# Mutating a nanobody against a Chloroflexota decarboxylase

An asparagine on a helix, with alanines on one side and a charged patch on the other, marks this site on 2-oxo-4-hydroxy-4-carboxy-5-ureidoimidazoline decarboxylase from unclassified Chloroflexota. The binder is a 125-residue nanobody. All structures and outcomes here are computed predictions, unverified by measurement.

Target sequence: MLSPGRAGPGDRHRREIPRAAPRHSVRCDELPGIVSAAARDDLAAIFERAPALAERVSGSDTASIVASARSELARMTEAERIAVLNAHPRIGADPASLSALSRREQGDAAETTTLGELATLNDEYERRFGFRFVVFVASRSKAEIVPVLRERLRRTREQELTSGIEEFLGIARDRLQRSGR

Starting binder: EVQLVESGGGLVQAGGSLRLFCAASGFTFSRTDFAWLRQAPGKRREWVAYINRLGVANYADSVRDRFTISRDNAKNTVSLQMNSLKPEDTAIYFCAALPDPDDAEDSGGGGKFHWGQGTQVTVSS

Numbering is sequential along each chain, not by an antibody scheme. Each trial mutates the parent, meaning the best binder so far.

Trial 1. Q: Binder Tyr50 lies against target Ala83 and hydrogen-bonds to Asn86, Asn52 grazes target Glu126 and Gly130, and Asn58 meets target Ile82 and Arg157. Does Tyr50Phe + Asn52Gln + Asn58Glu reduce predicted affinity? A: Yes, sharply. The model finds no reliable placement, and the blame cannot be divided among these CDR2 mutations.

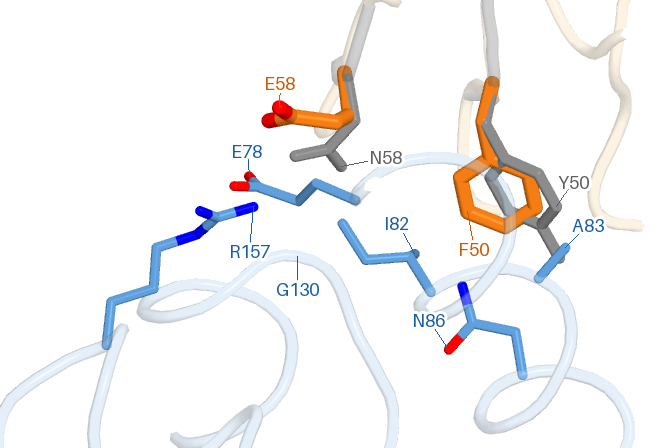
Tyr50Phe + Asn58Glu overlaid on the parent's pose, with old side chains gray, new ones orange, and target residues including Ile82, Asn86 and Arg157 blue. The close-ups each come from a single predicted structure, whose polar contacts are dashed; a bond that most other predictions lack is treated as absent in the text.

Trial 2. Q: Binder Asn58 rests on target Ile82 and hydrogen-bonds to Arg157. In the model, does Asn58Glu alone tighten or loosen the complex? A: It loosens it greatly, leaving no dependable pose. Glutamate could pair with arginine, but here it may be too long, or be repelled by target Glu78.

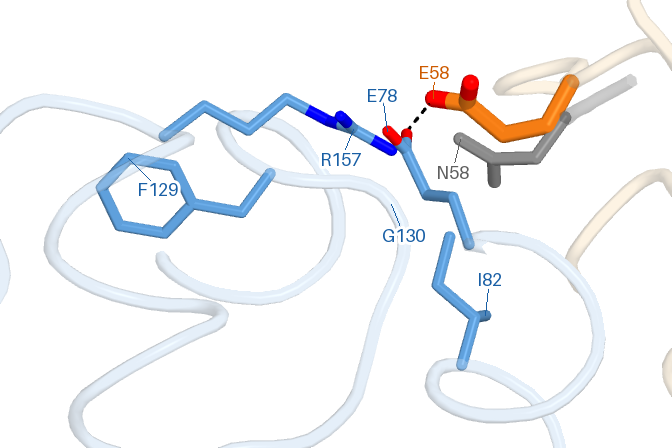
Asn58Glu beside target Glu78, Ile82 and Arg157.

Trial 3. Q: Binder Leu98, in CDR3, sits against target Asn86 and Ala87. Is Leu98Thr worth synthesizing for tighter binding? A: No, it is predicted to bind worse. The pose shifts and threonine only brushes Asn86, probably lacking leucine's nonpolar reach.

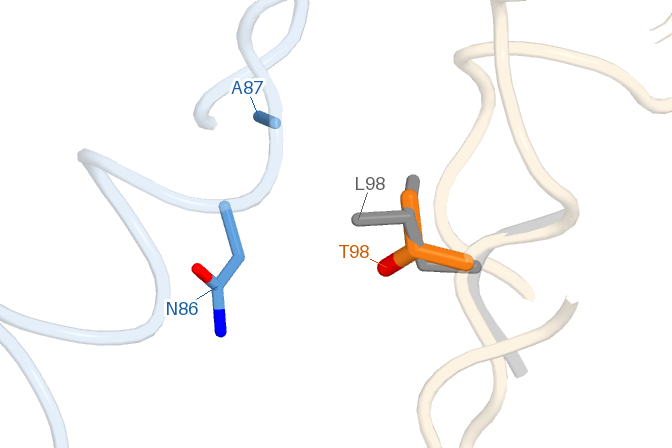
Leu98Thr with target Asn86 and Ala87.

Trial 4. Q: Binder Asp102 touches target Pro89 and Ala93, hydrogen-bonds with Arg90 and Ser97, and forms a salt bridge with Arg132. Leu98 covers target Asn86 and Ala87, while Lys112 skims target Arg49. Say we engineer Leu98Asn + Asp102His + Lys112Glu: gain, loss or no real change in binding? A: A large predicted loss, without a credible pose. Removing both nonpolar packing and a charge pair may explain it.

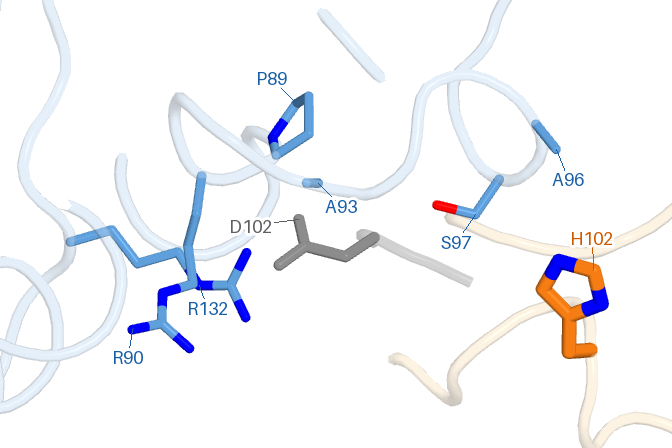
Asp102His overlaid on the parent's pose, near target Arg90, Ser97 and Arg132.

Trial 5. Q: Asp102Glu lengthens the binder acid that engages target Arg90, Ser97 and Arg132. Would it bind more weakly or more strongly than the parent? A: More weakly, the model predicts. The binder moves, and glutamate keeps only the contact with target Ala93, suggesting that matching the charge is not enough.

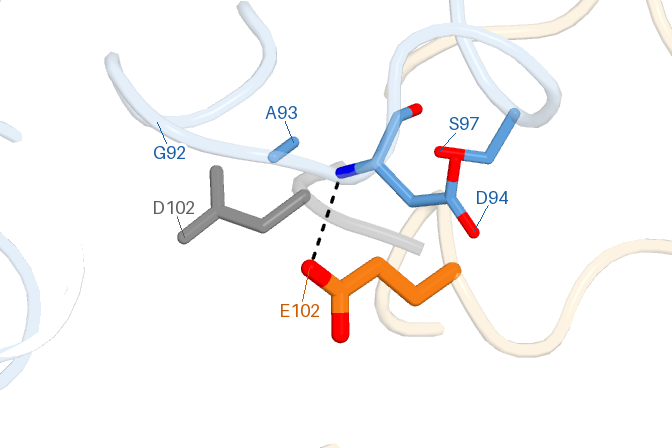
Asp102Glu near target Ala93 and Ser97, with the parent overlaid on the new pose.

Trial 6. Q: Binder Phe113, in CDR3, leans on target Pro51 and Ala83. Does Phe113Trp reduce predicted affinity? A: No, it stays about the same. In a shifted pose, tryptophan keeps Ala83 but not Pro51. Binder Tyr50 leaves Ala83, and Asp102 loses its bonds to target Arg90 and Arg132. The contacts do not explain the even result.

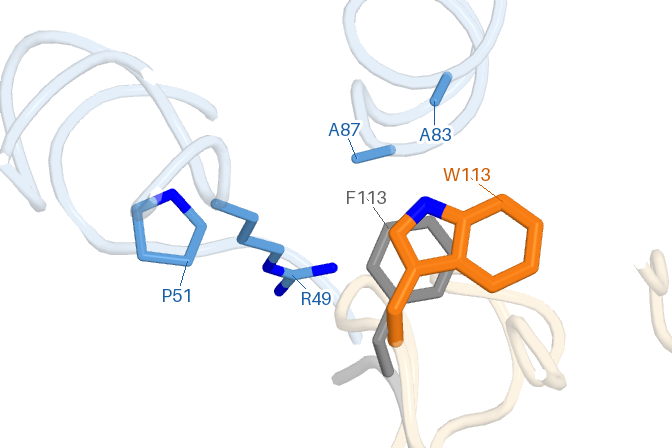
Phe113Trp with target Arg49, Pro51, Ala83 and Ala87.

Trial 7. Q: Binder Asp33, in CDR1, just reaches target Asn86, while Thr32 and Asp106 have no lasting target contact. Does Thr32Ser + Asp33Glu + Asp106Tyr tighten or loosen the modelled complex? A: Neither; it holds about equally well. Glu33 approaches the like-charged target Glu126, and the other new residues stay unengaged. The pose moves and binder Asp102 again loses its bonds to target Arg90 and Arg132, so these may be dispensable.

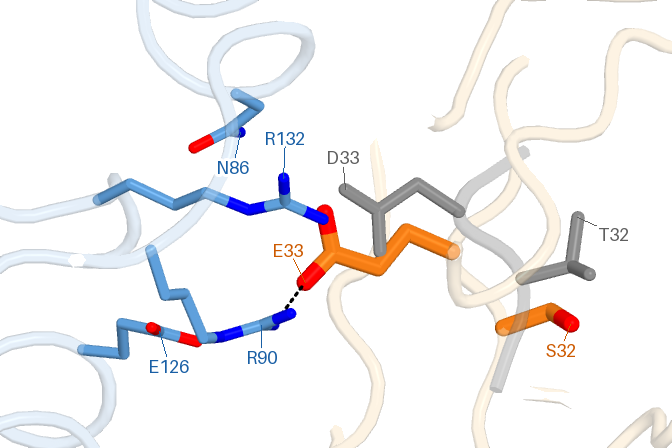
Thr32Ser + Asp33Glu with target Asn86, Arg90, Glu126 and Arg132.

Trial 8. Q: Binder Val56 contacts target Arg127 and Gly130, Asn58 meets target Ile82 and Arg157, and Leu98 covers target Asn86 and Ala87. Is Val56Ile + Asn58Asp + Leu98Tyr worth making? A: No, predicted binding is far worse, and no trustworthy pose emerges. Trial 2 makes the acid at 58 a suspect, though the added bulk could also contribute.

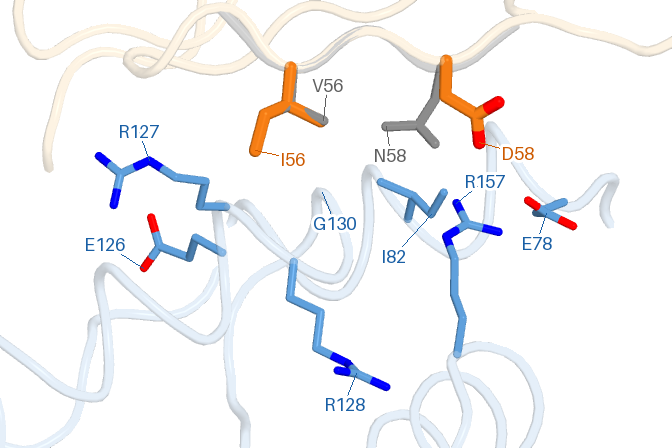
Val56Ile + Asn58Asp overlaid on the parent's pose, near target Ile82, Arg127 and Arg157.

Trial 9. Q: Binder Leu54 lies on target Glu126 and Arg127, Val56 lies on target Arg127 and Gly130, and Gly111 grazes target Arg49. Say we introduce Leu54Tyr + Val56Thr + Gly111Ala: gain, loss or no real change? A: No real change is predicted. Tyrosine adds a hydrogen bond to target Asp123, threonine bonds to the Arg127 backbone, and alanine brushes target Ile34. As the pose shifts, binder Pro101 reaches Arg49, but binder Arg53 loses its salt bridge to Glu126, perhaps cancelling the gains.

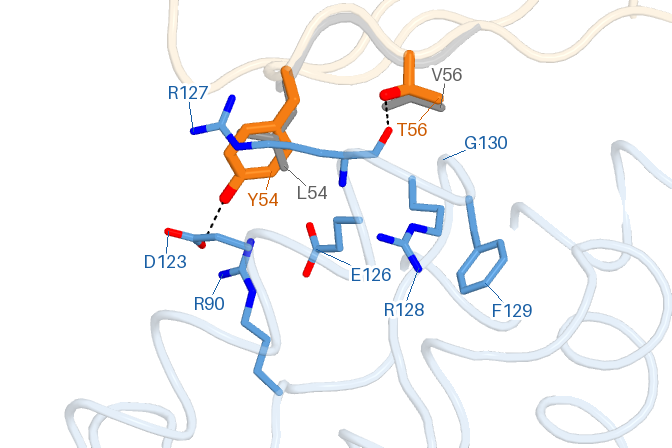
Leu54Tyr + Val56Thr near target Asp123, Glu126 and Arg127, with the parent overlaid on the new pose.

Trial 10. Q: Binder Gly111, in CDR3, hardly meets target Arg49. Would Gly111Glu bind more weakly or more strongly than the parent? A: More weakly, by prediction. Glutamate settles against target Arg27 in an altered pose. Binder Pro101 and Ala104 gain contacts, but Leu98 comes off target Asn86. The loop may need a small residue here.

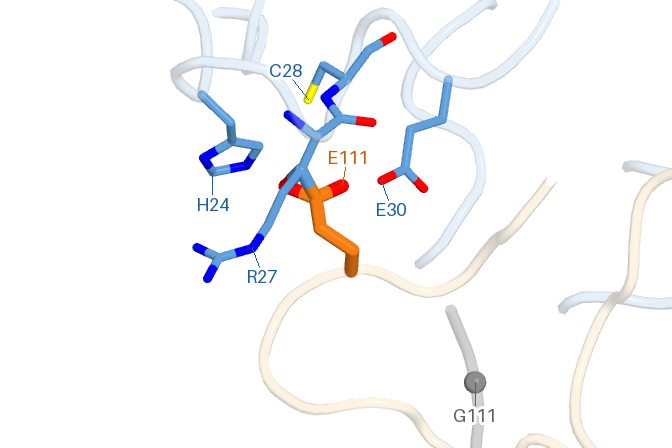
Gly111Glu near target His24, Arg27 and Glu30, with the parent overlaid on the new pose.

Trial 11. Q: Binder Gly110 and Gly111 skim target Arg49, and Phe113 rests on target Pro51 and Ala83. Does Gly110Asp + Gly111Leu + Phe113Leu reduce computed affinity? A: Yes, severely, and the placement becomes uncertain. Reduced loop flexibility and the missing ring are both plausible causes.

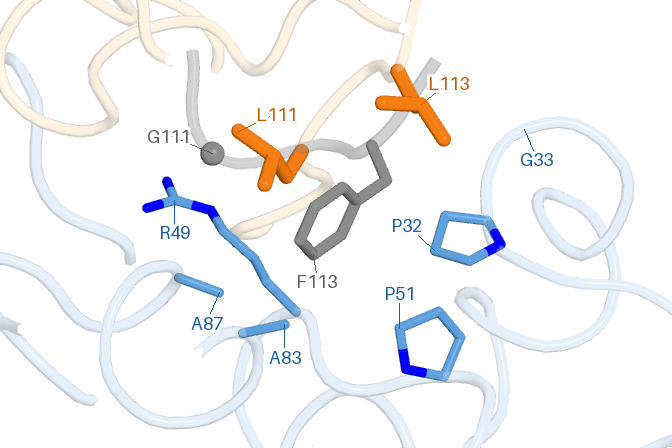
Gly111Leu + Phe113Leu with target Arg49, Pro51 and Ala83.

Trial 12. Q: Binder Leu54 touches target Glu126 and Arg127, while Thr32 and Ser107 make no persistent target contact. Does Thr32Ser + Leu54Phe + Ser107Tyr tighten or loosen the modelled complex? A: It tightens it, and this variant becomes the parent. Phe54 keeps leucine's partners and adds target Asp123, although the pose shifts and binder Asp102 loses its salt bridge to target Arg132. Ser32 and Tyr107 remain unengaged, so the ring's broader packing is the likeliest reason, but no trial isolates it.

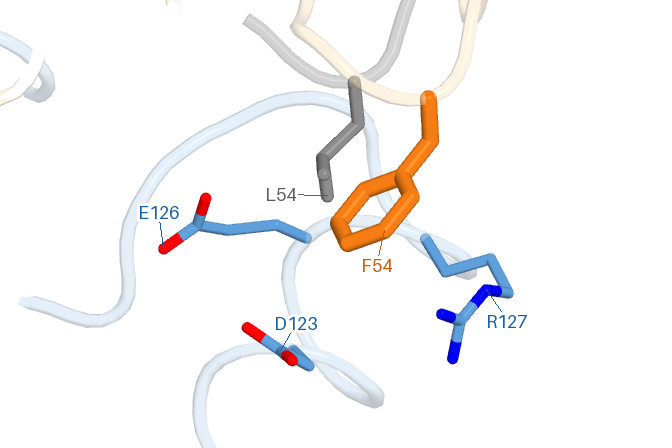
Leu54Phe with target Asp123, Glu126 and Arg127.

Trial 13. Q: Binder Phe113 still lies on target Pro51 and Ala83. Is Phe113Trp worth synthesizing in this parent? A: No, it is expected to bind worse. Tryptophan only grazes target Ala83 and Ala87. The binder shifts, its Leu98 and Pro101 gaining contacts while its Trp47 leaves Pro51. The larger ring seems to seat less well in both parents, at a cost that depends on the background.

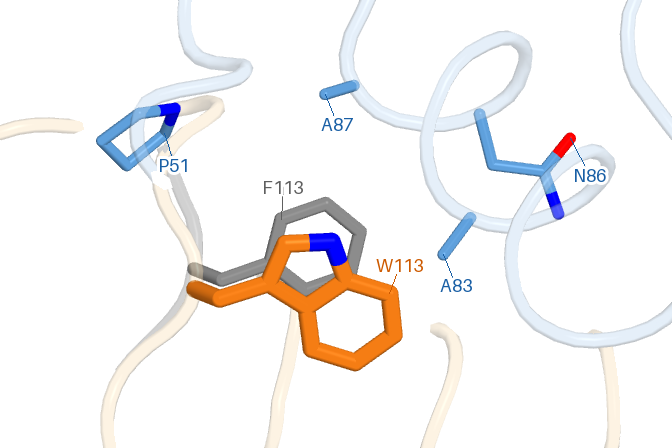
Phe113Trp with target Pro51, Ala83, Asn86 and Ala87.

Trial 14. Q: Binder Tyr50 contacts target Ile82, Ala83 and Asn86, Tyr59 brushes target Glu78 and Ala79, and Phe113 covers target Pro51 and Ala83. Say we build Tyr50Lys + Tyr59Phe + Phe113Val: gain, loss or no real change? A: A large predicted loss, with no convincing pose. Removing rings from around Ala83 probably strips away important packing.

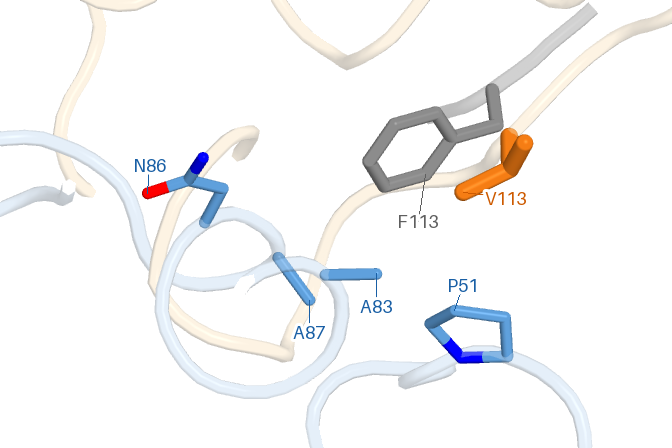
Phe113Val overlaid on the parent's pose, near target Pro51 and Ala83.

Trial 15. Q: Binder Asn52 hydrogen-bonds to the backbone of target Glu126. Would Asn52Arg bind more weakly or more strongly than the parent? A: Far more weakly in the model, which cannot place it reliably. Arginine may be too large for this spot, and target Arg132 could repel it.

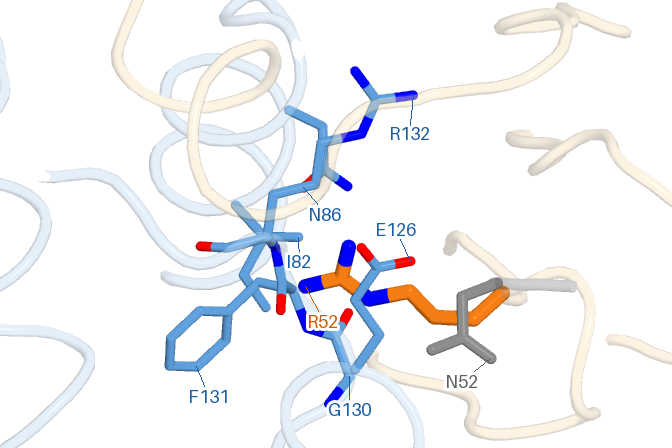
Asn52Arg overlaid on the parent's pose, near target Glu126, Gly130 and Arg132.

Trial 16. Q: Binder Asn58 sits against target Ile82 and hydrogen-bonds to Arg157. Does Asn58Ser reduce predicted affinity? A: No, it raises it greatly, and this variant becomes the parent. Serine keeps the Arg157 bond and gives up the Ile82 contact, while binder Tyr50 gains target Ala79. A smaller neutral side chain probably lets CDR2 settle better against the helix.

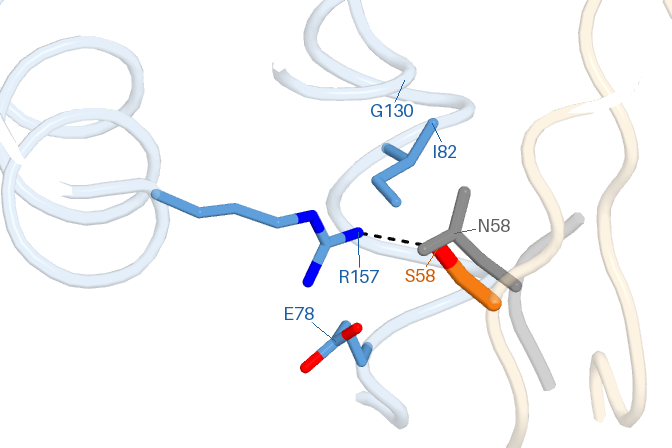
Asn58Ser beside target Glu78, Ile82 and Arg157.

Trial 17. Q: Binder Tyr50 spans target Ala79, Ile82 and Ala83 and hydrogen-bonds to Asn86. Gly109 has no stable target partner, and Phe113 meets target Pro51 and Ala83. Does Tyr50Thr + Gly109Tyr + Phe113Tyr tighten or loosen the modelled complex? A: It loosens it. Tyr113 preserves the old contacts and Tyr109 adds none, but Thr50 retains only Ala79, making it the likeliest cause. Binder Asp33 also loses its hydrogen bond to Asn86, while Asp102 gains one to target Ser97.

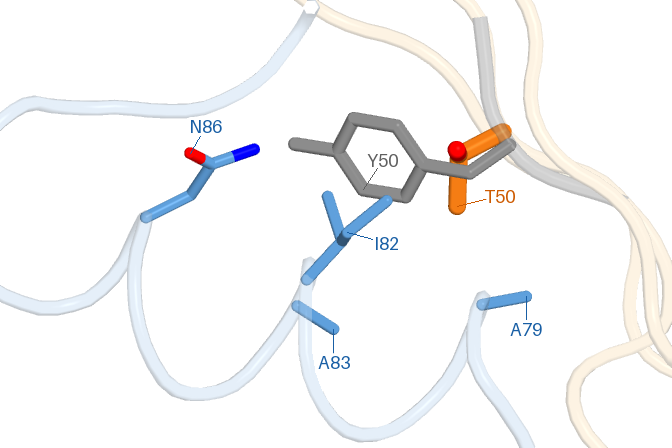
Tyr50Thr with target Ala79, Ile82, Ala83 and Asn86.

Trial 18. Q: Binder Phe54 covers target Asp123, Glu126 and Arg127, Ser58 bonds to target Arg157, and Pro101 skims target Arg90 and Arg132. Is Phe54Leu + Ser58Asn + Pro101Ala worth making? A: No, predicted binding is far worse. Leucine misses Asp123, asparagine returns to target Ile82, and alanine makes only glancing contacts. Binder Asp33, Trp47 and Tyr50 lose interactions with target Asn86, Thr77 and Ala79, respectively. Trial 16 suggests that position 58 accounts for much of the drop.

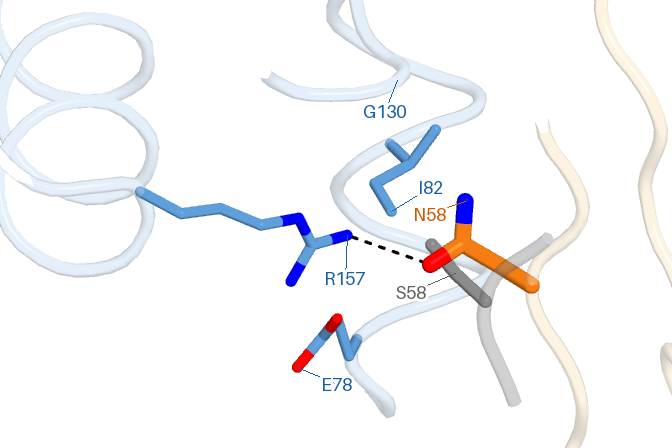
Ser58Asn beside target Glu78, Ile82 and Arg157.

The best design comes from trial 16 and carries Thr32Ser + Leu54Phe + Asn58Ser + Ser107Tyr. It is predicted to bind far better than the starting binder, with a confidently modelled interface.

Final binder: EVQLVESGGGLVQAGGSLRLFCAASGFTFSRSDFAWLRQAPGKRREWVAYINRFGVASYADSVRDRFTISRDNAKNTVSLQMNSLKPEDTAIYFCAALPDPDDAEDYGGGGKFHWGQGTQVTVSS

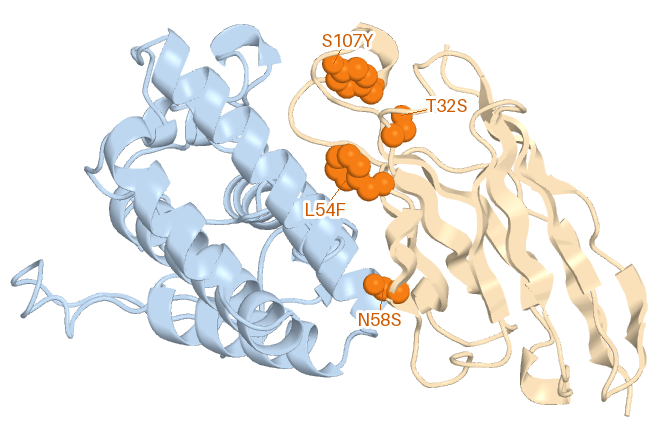
The whole final complex, with the target pale blue, the binder pale orange, and side chains that differ from the start as orange spheres.

The predictions favor aromatic binder residues over the target's Pro51, Ala79 and Ala83 surface: Trp47, Tyr50 and Phe113. Target Asn86 takes hydrogen bonds from binder Tyr50 and Asp33, with Leu98 packed alongside. The clearest preference is a small, neutral hydrogen-bonding residue, serine, at binder position 58, facing target Arg157. At the charged patch, the favored binder lays Phe54 across target Asp123, Glu126 and Arg127, pairs Arg53 with those acids, and keeps compact Asn52 bonded to the target backbone.

In the binder, the predictions argue against an acid at 58, arginine at 52, threonine at 98, glutamate at 102 or 111, and tryptophan at 113. Removing the rings at 50 or 113 also looks costly, though that evidence comes only from combined mutations.